# Design review: a minibinder against a Polynucleobacter cupin protein

The target is a cupin domain-containing protein from Polynucleobacter.

Target sequence: MPIDRTTFETLLKEEGFPEPVLVECEAGGLGPHCHDFEPMALVLDGEIAIQINGKTTIYRSGDVFHLEPNQLHSERYGVEGVRYLASRKRLKRLD

Starting minibinder sequence: NPPSLASARYMLRQIPRMRRRLHAAGRRARRRHKDPDAVDLRFDQFHHKFLQFDFKVNELIAAGNYAEARARFQRFTARFDAFLAEQ

Predicted complex (target, then binder):
Amino acid sequence: MPIDRTTFETLLKEEGFPEPVLVECEAGGLGPHCHDFEPMALVLDGEIAIQINGKTTIYRSGDVFHLEPNQLHSERYGVEGVRYLASRKRLKRLD
Amino acid sequence: NPPSLASARYMLRQIPRMRRRLHAAGRRARRRHKDPDAVDLRFDQFHHKFLQFDFKVNELIAAGNYAEARARFQRFTARFDAFLAEQ
Repeated sequence: MPIDRTTFETLLKEEGFPEPVLVECEAGGLGPHCHDFEPMALVLDGEIAIQINGKTTIYRSGDVFHLEPNQLHSERYGVEGVRYLASRKRLKRLD
Repeated sequence: NPPSLASARYMLRQIPRMRRRLHAAGRRARRRHKDPDAVDLRFDQFHHKFLQFDFKVNELIAAGNYAEARARFQRFTARFDAFLAEQ
């Protein structure tokens, strides 16, 4: 079953993820990269394909994707792009 | 001047320099700001846009579409400079 925004936001809160932000991407993608945050995102419309170690998983409206911190991956957006709500969790450090 | 291979090579040389500038600006902003989470959010969002820009310019150059690559490069460079100036 597709997940709605309210359920996703509840999941984020329960798992200690900060407030999500809207991300809008045109057709295209990102080459191989990683980041030190842990993303969790709900696809609102369009399509994003995420490739990890040669395996591609396609996410569409109502699908949630979740990556570990520092996970090497690449992204491809559908021909109509993709819109998703993304939260980025990071271990907090005081300086 | 019309877009050319030399224009493409220039753009490809500038992208790593922009990346270094963005990383340095983020480090400076974290040192100055009381809320490093707010800094991280702003820079993570902009870095994502930078990565998309990098991908798109490289894709257009590989396809030989230097005119569109240059147009995107010019537009993003303006946004990039504005973002850095705000930090």

All structures here are modeled, and the effects on binding estimated from them have not been tested experimentally.

## Trial 1: positions 26 and 40

The binder takes two mutations, G to R at position 26 in helix 1 and D to N at position 40 in helix 2. G26 has no stable contact with the target, while D40 rests against target R90 and forms a salt bridge with it. The pair is predicted to be tolerated, ranking about level with the start, which remains the parent sequence.

N40 still touches target R90 without the charge pairing, and binder R26 brings a positive charge near that same arginine. Binder D44 and L51 lose their packing against target R88 and H33, respectively. The salt bridge at position 40 seems dispensable, although the two mutations could offset each other.

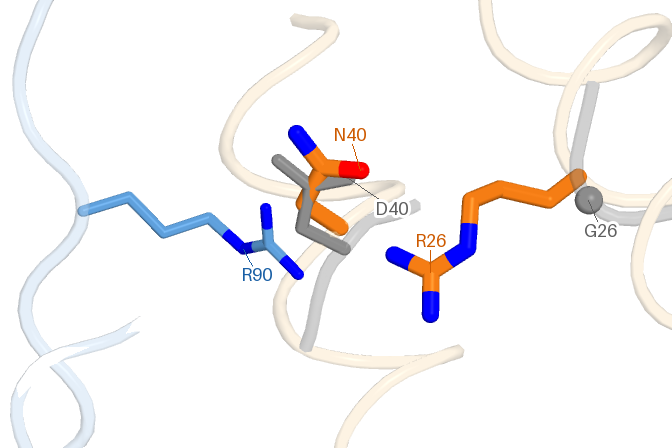
D to N at position 40 and G to R at position 26, with old side chains in gray, new ones in orange and target R90 in blue. Dashes in these pictures mark polar contacts in a single prediction; some don't hold up in repeat predictions, and the text doesn't count them.

## Trial 2: positions 40, 48, 52 and 55

Helix 2 receives D to W at position 40, H to N at position 48, Q to F at position 52 and F to S at position 55. D40 pairs with target R90, and H48 grazes a patch including target Y84 and R88. Q52 lies against target L30 and Y77, hydrogen bonding to the latter, while F55 covers target G28, G29, L30 and R76.

The variant ranks far lower, and the model cannot place it reliably. Losing both a hydrogen-bonding amide and an aromatic cover for the target's loop may contribute, but no single mutation can be blamed.

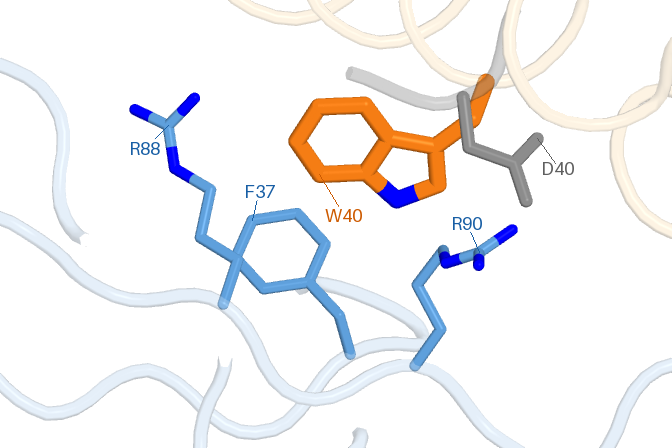
D to W at position 40, with target F37, R88 and R90.

## Trial 3: positions 7, 37, 40 and 48

This trial combines S to T at position 7 in helix 1 with three helix 2 mutations: D to Y at position 37, D to N at position 40 and H to Q at position 48. S7 and D37 make no lasting contact, and D40 pairs with target R90. H48 only brushes target V23, C25, L30, E75, Y77, Y84 and R88.

By the model, this design is more likely to bind, and it becomes the parent sequence. Q48 hydrogen bonds to Y84 and R88 on the target's strands, N40 stays against target R90, and T7 and Y37 have no consistent partner. Binder Q45 and L51 lose their packing on target V21 and L30, respectively. Glutamine's flexible amide, which both donates and accepts hydrogen bonds, is a plausible source of the gain, though it is not tested alone.

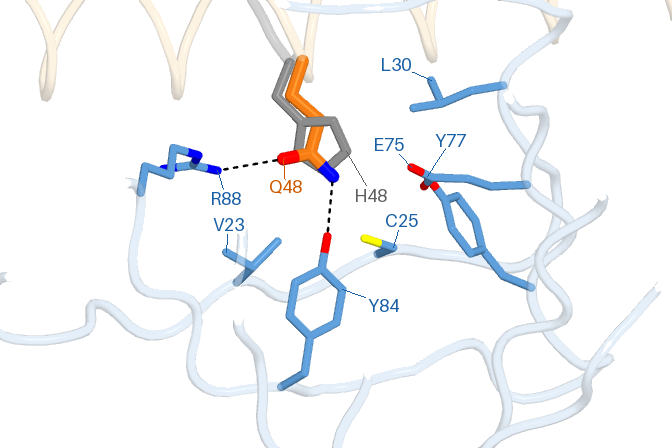
H to Q at position 48, with target V23, C25, L30, E75, Y77, Y84 and R88.

## Trial 4: positions 48 and 51

Q to R at position 48 replaces the hydrogen-bond partner of target Y84 and R88, and L to N at position 51 replaces a leucine leaning on target H33. Together they are predicted to be severely damaging, and no dependable complex emerges. An arginine so near target R88 might be repelled, but its effect cannot be separated from that of N51.

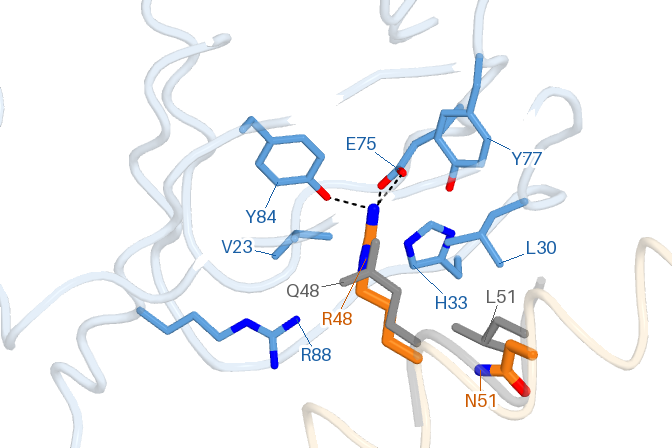
Q to R at position 48 and L to N at position 51, with target residues including H33, Y84 and R88.

## Trial 5: positions 44 and 45

Two helix 2 neighbors change, D to M at position 44 and Q to N at position 45. D44 sits against target F37 and R88 and forms a salt bridge with R90, whereas Q45 just skims target V21, L22 and R88.

The model finds this variant much less likely to bind and leaves its placement uncertain. Methionine cannot replace aspartate's charge beside two target arginines, a reasonable explanation, though shortening residue 45 may also matter.

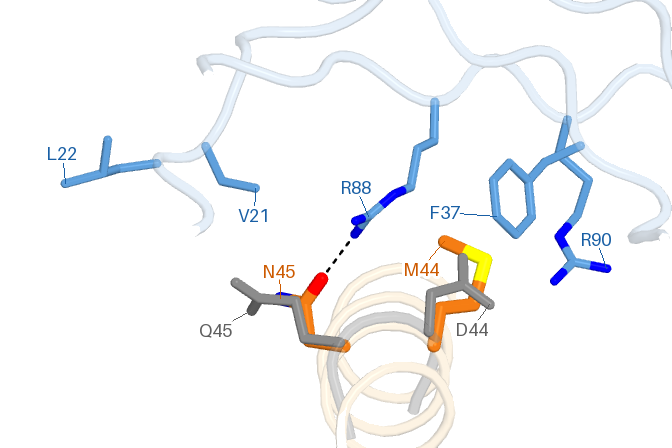
D to M at position 44 and Q to N at position 45, with target V21, L22, F37, R88 and R90.

## Trial 6: positions 36, 51, 52 and 72

The mutations are P to D at position 36, L to S at position 51, Q to L at position 52 and, in helix 3, R to M at position 72. P36 has no regular partner, L51 touches target H33, Q52 meets target L30 and Y77, and R72 forms a salt bridge with target E26.

This combination ranks far below the parent sequence, without a trustworthy bound structure. Leucine cannot keep the hydrogen bond to target Y77, nor methionine the salt bridge, so lost polar pairing is one possible cause.

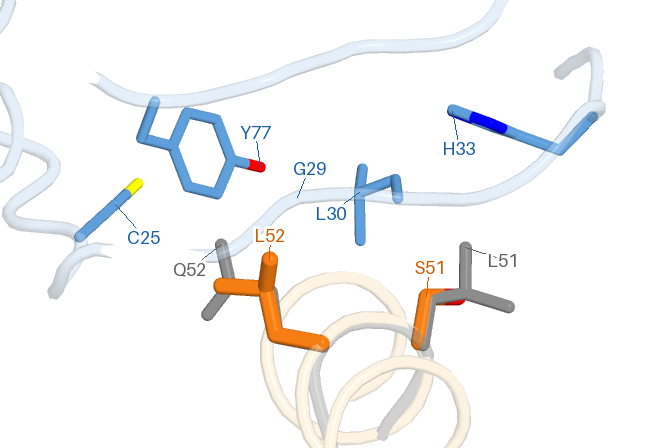
Q to L at position 52 and L to S at position 51, overlaid on the parent's pose with target C25, G29, L30, H33 and Y77.

## Trial 7: position 56

The only mutation is K to Y at position 56, where the helix 2 lysine lightly contacts the target loop at E26, A27 and G28. It is predicted to be highly damaging, and the binder has no convincing placement. Such light contacts do not explain so large a drop. Perhaps a flexible, positive side chain suits the surroundings of target E26 better than a neutral ring does.

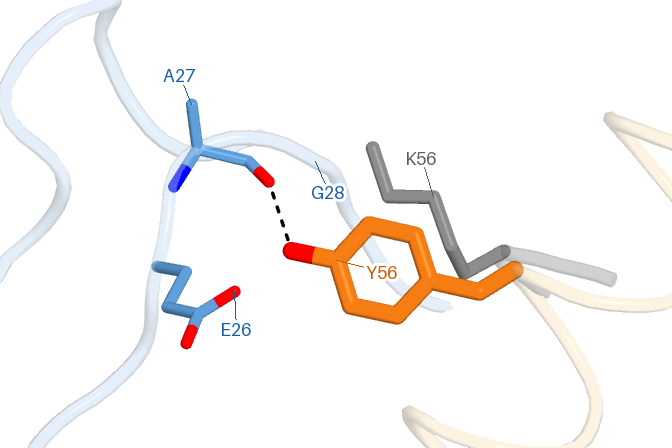
K to Y at position 56, with target E26, A27 and G28.

## Trial 8: position 41

L to F at position 41 enlarges a helix 2 side chain that rests on V21 in a target strand. The design ranks lower, so leucine stays. F41 still meets target V21, and binder Q45 now packs there too, so the contacts give no clear reason for the decline. The rigid ring may fit this surface less comfortably than leucine.

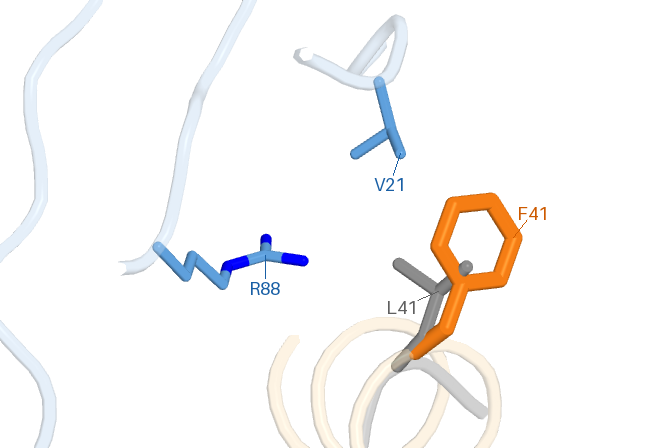
L to F at position 41, with target V21 and R88.

## Trial 9: positions 37 and 48

Y to F at position 37 removes a hydroxyl from a binder residue with no settled contact. Alongside it, Q to W at position 48 replaces the amide bonded to target Y84 and R88.

Binding is far less likely, by the model, and no reliable arrangement is found. Suspicion falls mainly on tryptophan, which is bulky and lacks an oxygen to accept a hydrogen bond from arginine, although the trial does not isolate it.

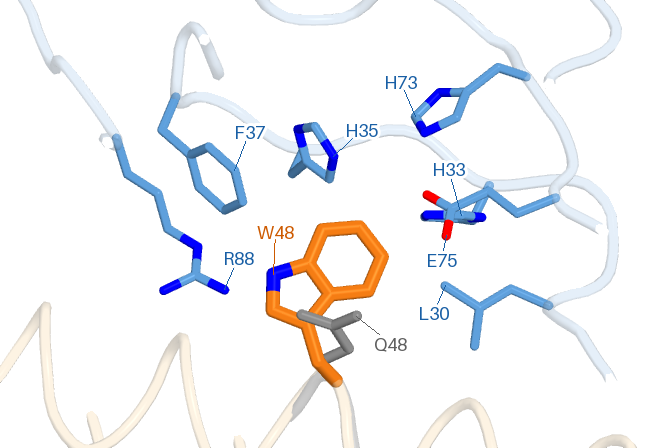
Q to W at position 48, overlaid on the parent's pose with target L30, H33, H35, F37, H73, E75 and R88.

## Trial 10: position 36

P to L at position 36 alters a residue early in helix 2 that has no persistent target contact. The mutation is predicted to be advantageous and joins the parent sequence. L36 makes no persistent contact either, leaving the gain unexplained by the interface. An effect on the shape or flexibility of the helix's first turn is possible.

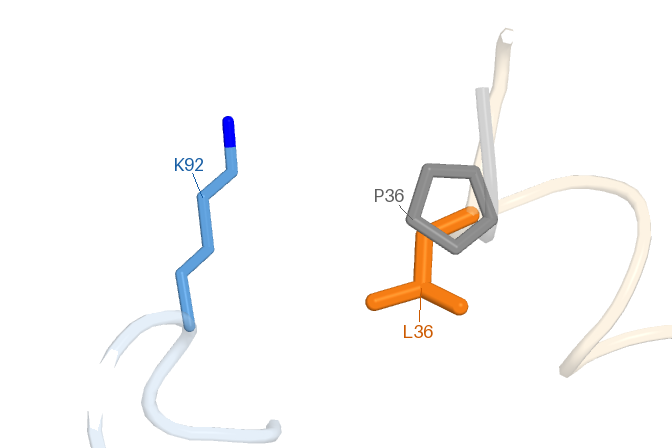
P to L at position 36, with target K92.

## Trial 11: positions 62 and 81

A to K at position 62 in helix 2 accompanies D to N at position 81 in helix 3. Neither original residue engages the target. The ranking is essentially unchanged, and the parent sequence is kept. K62 and N81 also find no partner, suggesting that a little extra positive charge at these sites makes little difference.

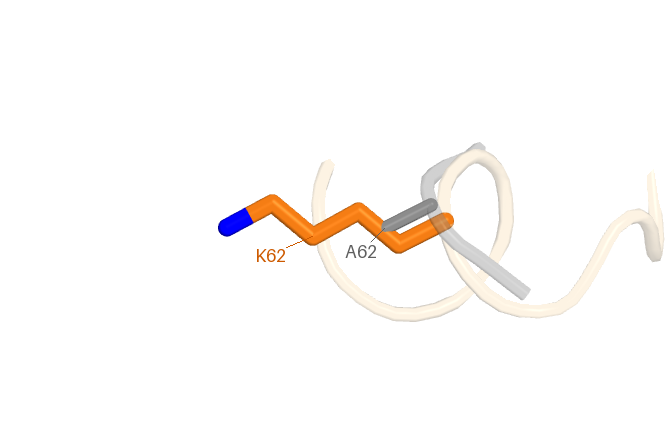
A to K at position 62, with no target residue near enough to draw.

## Trial 12: positions 41, 44, 48 and 51

Successive turns of helix 2 receive L to Y at position 41, D to P at position 44, Q to A at position 48 and L to R at position 51. L41 touches target V21, D44 meets target F37, R88 and R90, Q48 bonds to target Y84 and R88, and L51 contacts target H33.

The set ranks much lower, with no credible docked structure. Proline may distort the helix as well as remove a salt bridge, and alanine cannot make glutamine's hydrogen bonds. Each mutation's share is unknown.

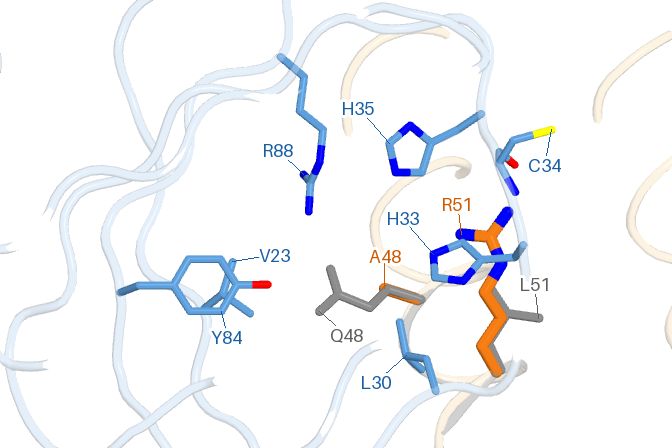
L to R at position 51 and Q to A at position 48, overlaid on the parent's pose with target residues including L30, H33, Y84 and R88.

## Trial 13: positions 26 and 55

G to R at position 26 is now paired with F to Y at position 55. G26 has no stable partner, while F55 lies across target G28, G29, L30 and R76. The variant is less likely to bind, by the model, and is not carried forward.

Y55 keeps the loop packing and hydrogen bonds to target R76. Binder R26 approaches the like-charged target R90, while binder R30 is no longer close to it. Repulsion at R26 or the fit of the added hydroxyl could be responsible; a new hydrogen bond does not guarantee a predicted gain.

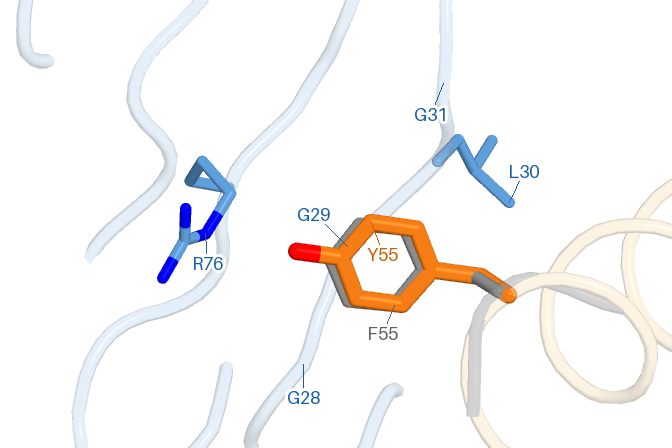
F to Y at position 55, with target G28, G29, L30, G31 and R76.

## Trial 14: positions 44, 51, 55 and 59

Helix 2 takes D to N at position 44, L to M at position 51, F to N at position 55 and E to Y at position 59. D44 pairs with target R90, L51 touches target H33, and F55 covers the target's glycine-rich loop. E59 has no steady partner in this parent sequence.

These mutations are predicted to be strongly damaging, and the bound orientation is unresolved. Removing the charge at 44 and the ring at 55 could loosen two separate parts of the interface, though neither loss is examined alone.

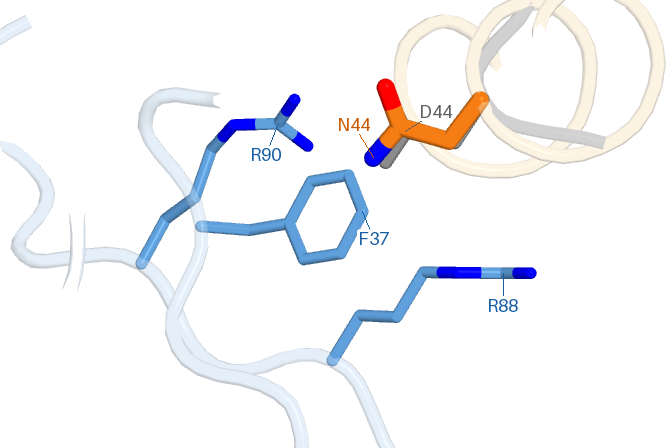
D to N at position 44, overlaid on the parent's pose with target F37, R88 and R90.

## Trial 15: positions 51 and 55

L to G at position 51 removes the side chain touching target H33. F to Y at position 55 adds a hydroxyl to the ring lying on target G28, G29, L30 and R76. The design ranks higher, and both mutations enter the parent sequence.

G51 sits in glancing contact with target G29 and L30, and Y55 covers target G28 to L30 without engaging R76. Since Y55 also appears in the lower-ranked trial 13, the gain may depend on G51 or on the combination. Glycine usually destabilizes a helix, but here it may leave useful room for the target loop.

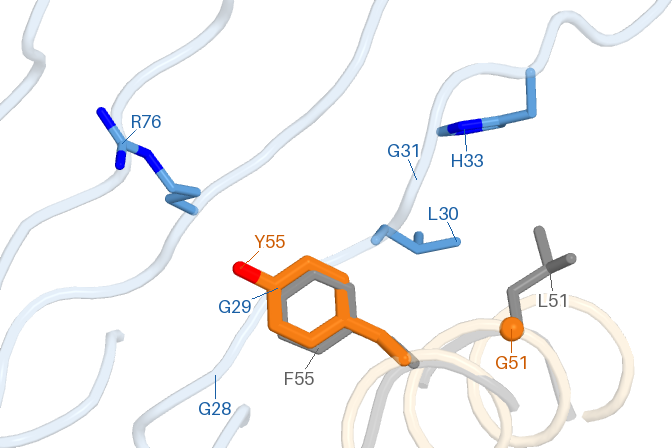
F to Y at position 55 and L to G at position 51, with target G28, G29, L30, G31, H33 and R76.

## Trial 16: position 54

D to E at position 54 lengthens an acidic helix 2 residue that does not engage the target. The mutation is predicted to be tolerated, with no clear benefit, so D54 stays. E54 keeps the charge and likewise lacks a partner, which probably accounts for the similar ranking.

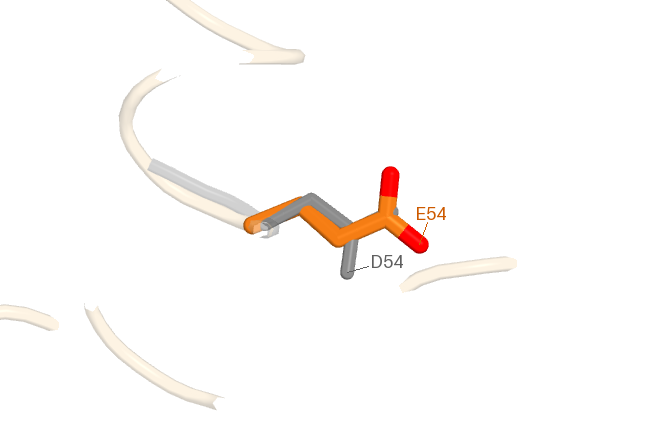
D to E at position 54, with no target residue within drawing range.

## Trial 17: position 51

G to H at position 51 puts a ring where glycine just reaches target G29 and L30. By the model, the variant is much less likely to bind, and glycine is retained. H51 only grazes target L30, a small change in contacts for so large a fall. Its bulk may keep the helix from settling against the loop.

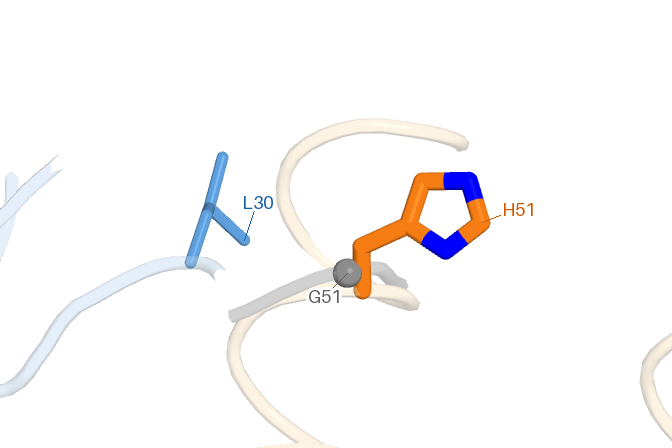
G to H at position 51, with target L30.

## The resulting design

The best design overall comes from trial 15 and ranks far higher than the start, with a confidently predicted interface. Its changed residues are T7, Y37, N40 and Q48 from trial 3, L36 from trial 10, and G51 and Y55 from trial 15.

Final sequence: NPPSLATARYMLRQIPRMRRRLHAAGRRARRRHKDLYAVNLRFDQFHQKFGQFDYKVNELIAAGNYAEARARFQRFTARFDAFLAEQ

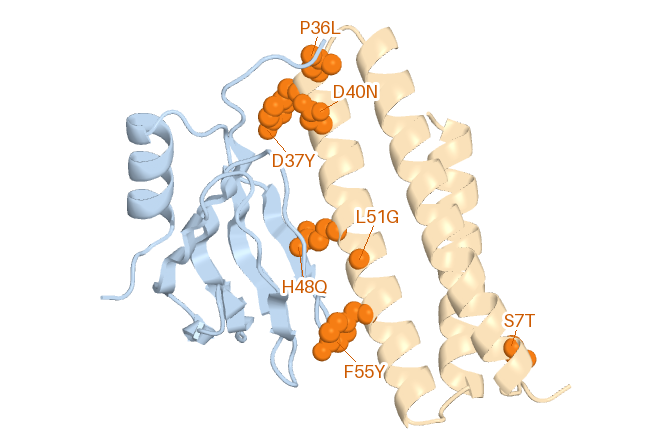
The whole final complex, with the target in pale blue, the binder in pale orange and side chains that differ from the start as orange spheres.

## What this target wants from a binder

The predictions favor an interface carried by helix 2, with polar groups matched to specific partners. Binder D44 supplies a negative charge for target R90, Q48 an amide for target Y84 and R88, and Q52 another for target Y77. Neutral N40 appears sufficient beside target R90.

Around these, the favored design sets L41 on target V21, Y37 on target P18 and an aromatic ring at position 55 over target G28 to L30, with glycine nearby at 51. Binder K56 hydrogen bonds to the backbone of target A27, and R72 reaches from helix 3 to pair with target E26. Leucine is preferred to proline at binder position 36 despite making no steady contact.

The clearest predicted liabilities in the binder, each tested alone, are histidine at 51, tyrosine at 56 and, less severely, phenylalanine at 41. The predictions also discourage removing the acid at 44, putting arginine or tryptophan at 48, making 52 hydrophobic or losing the ring at 55, though that evidence comes only from combined mutations.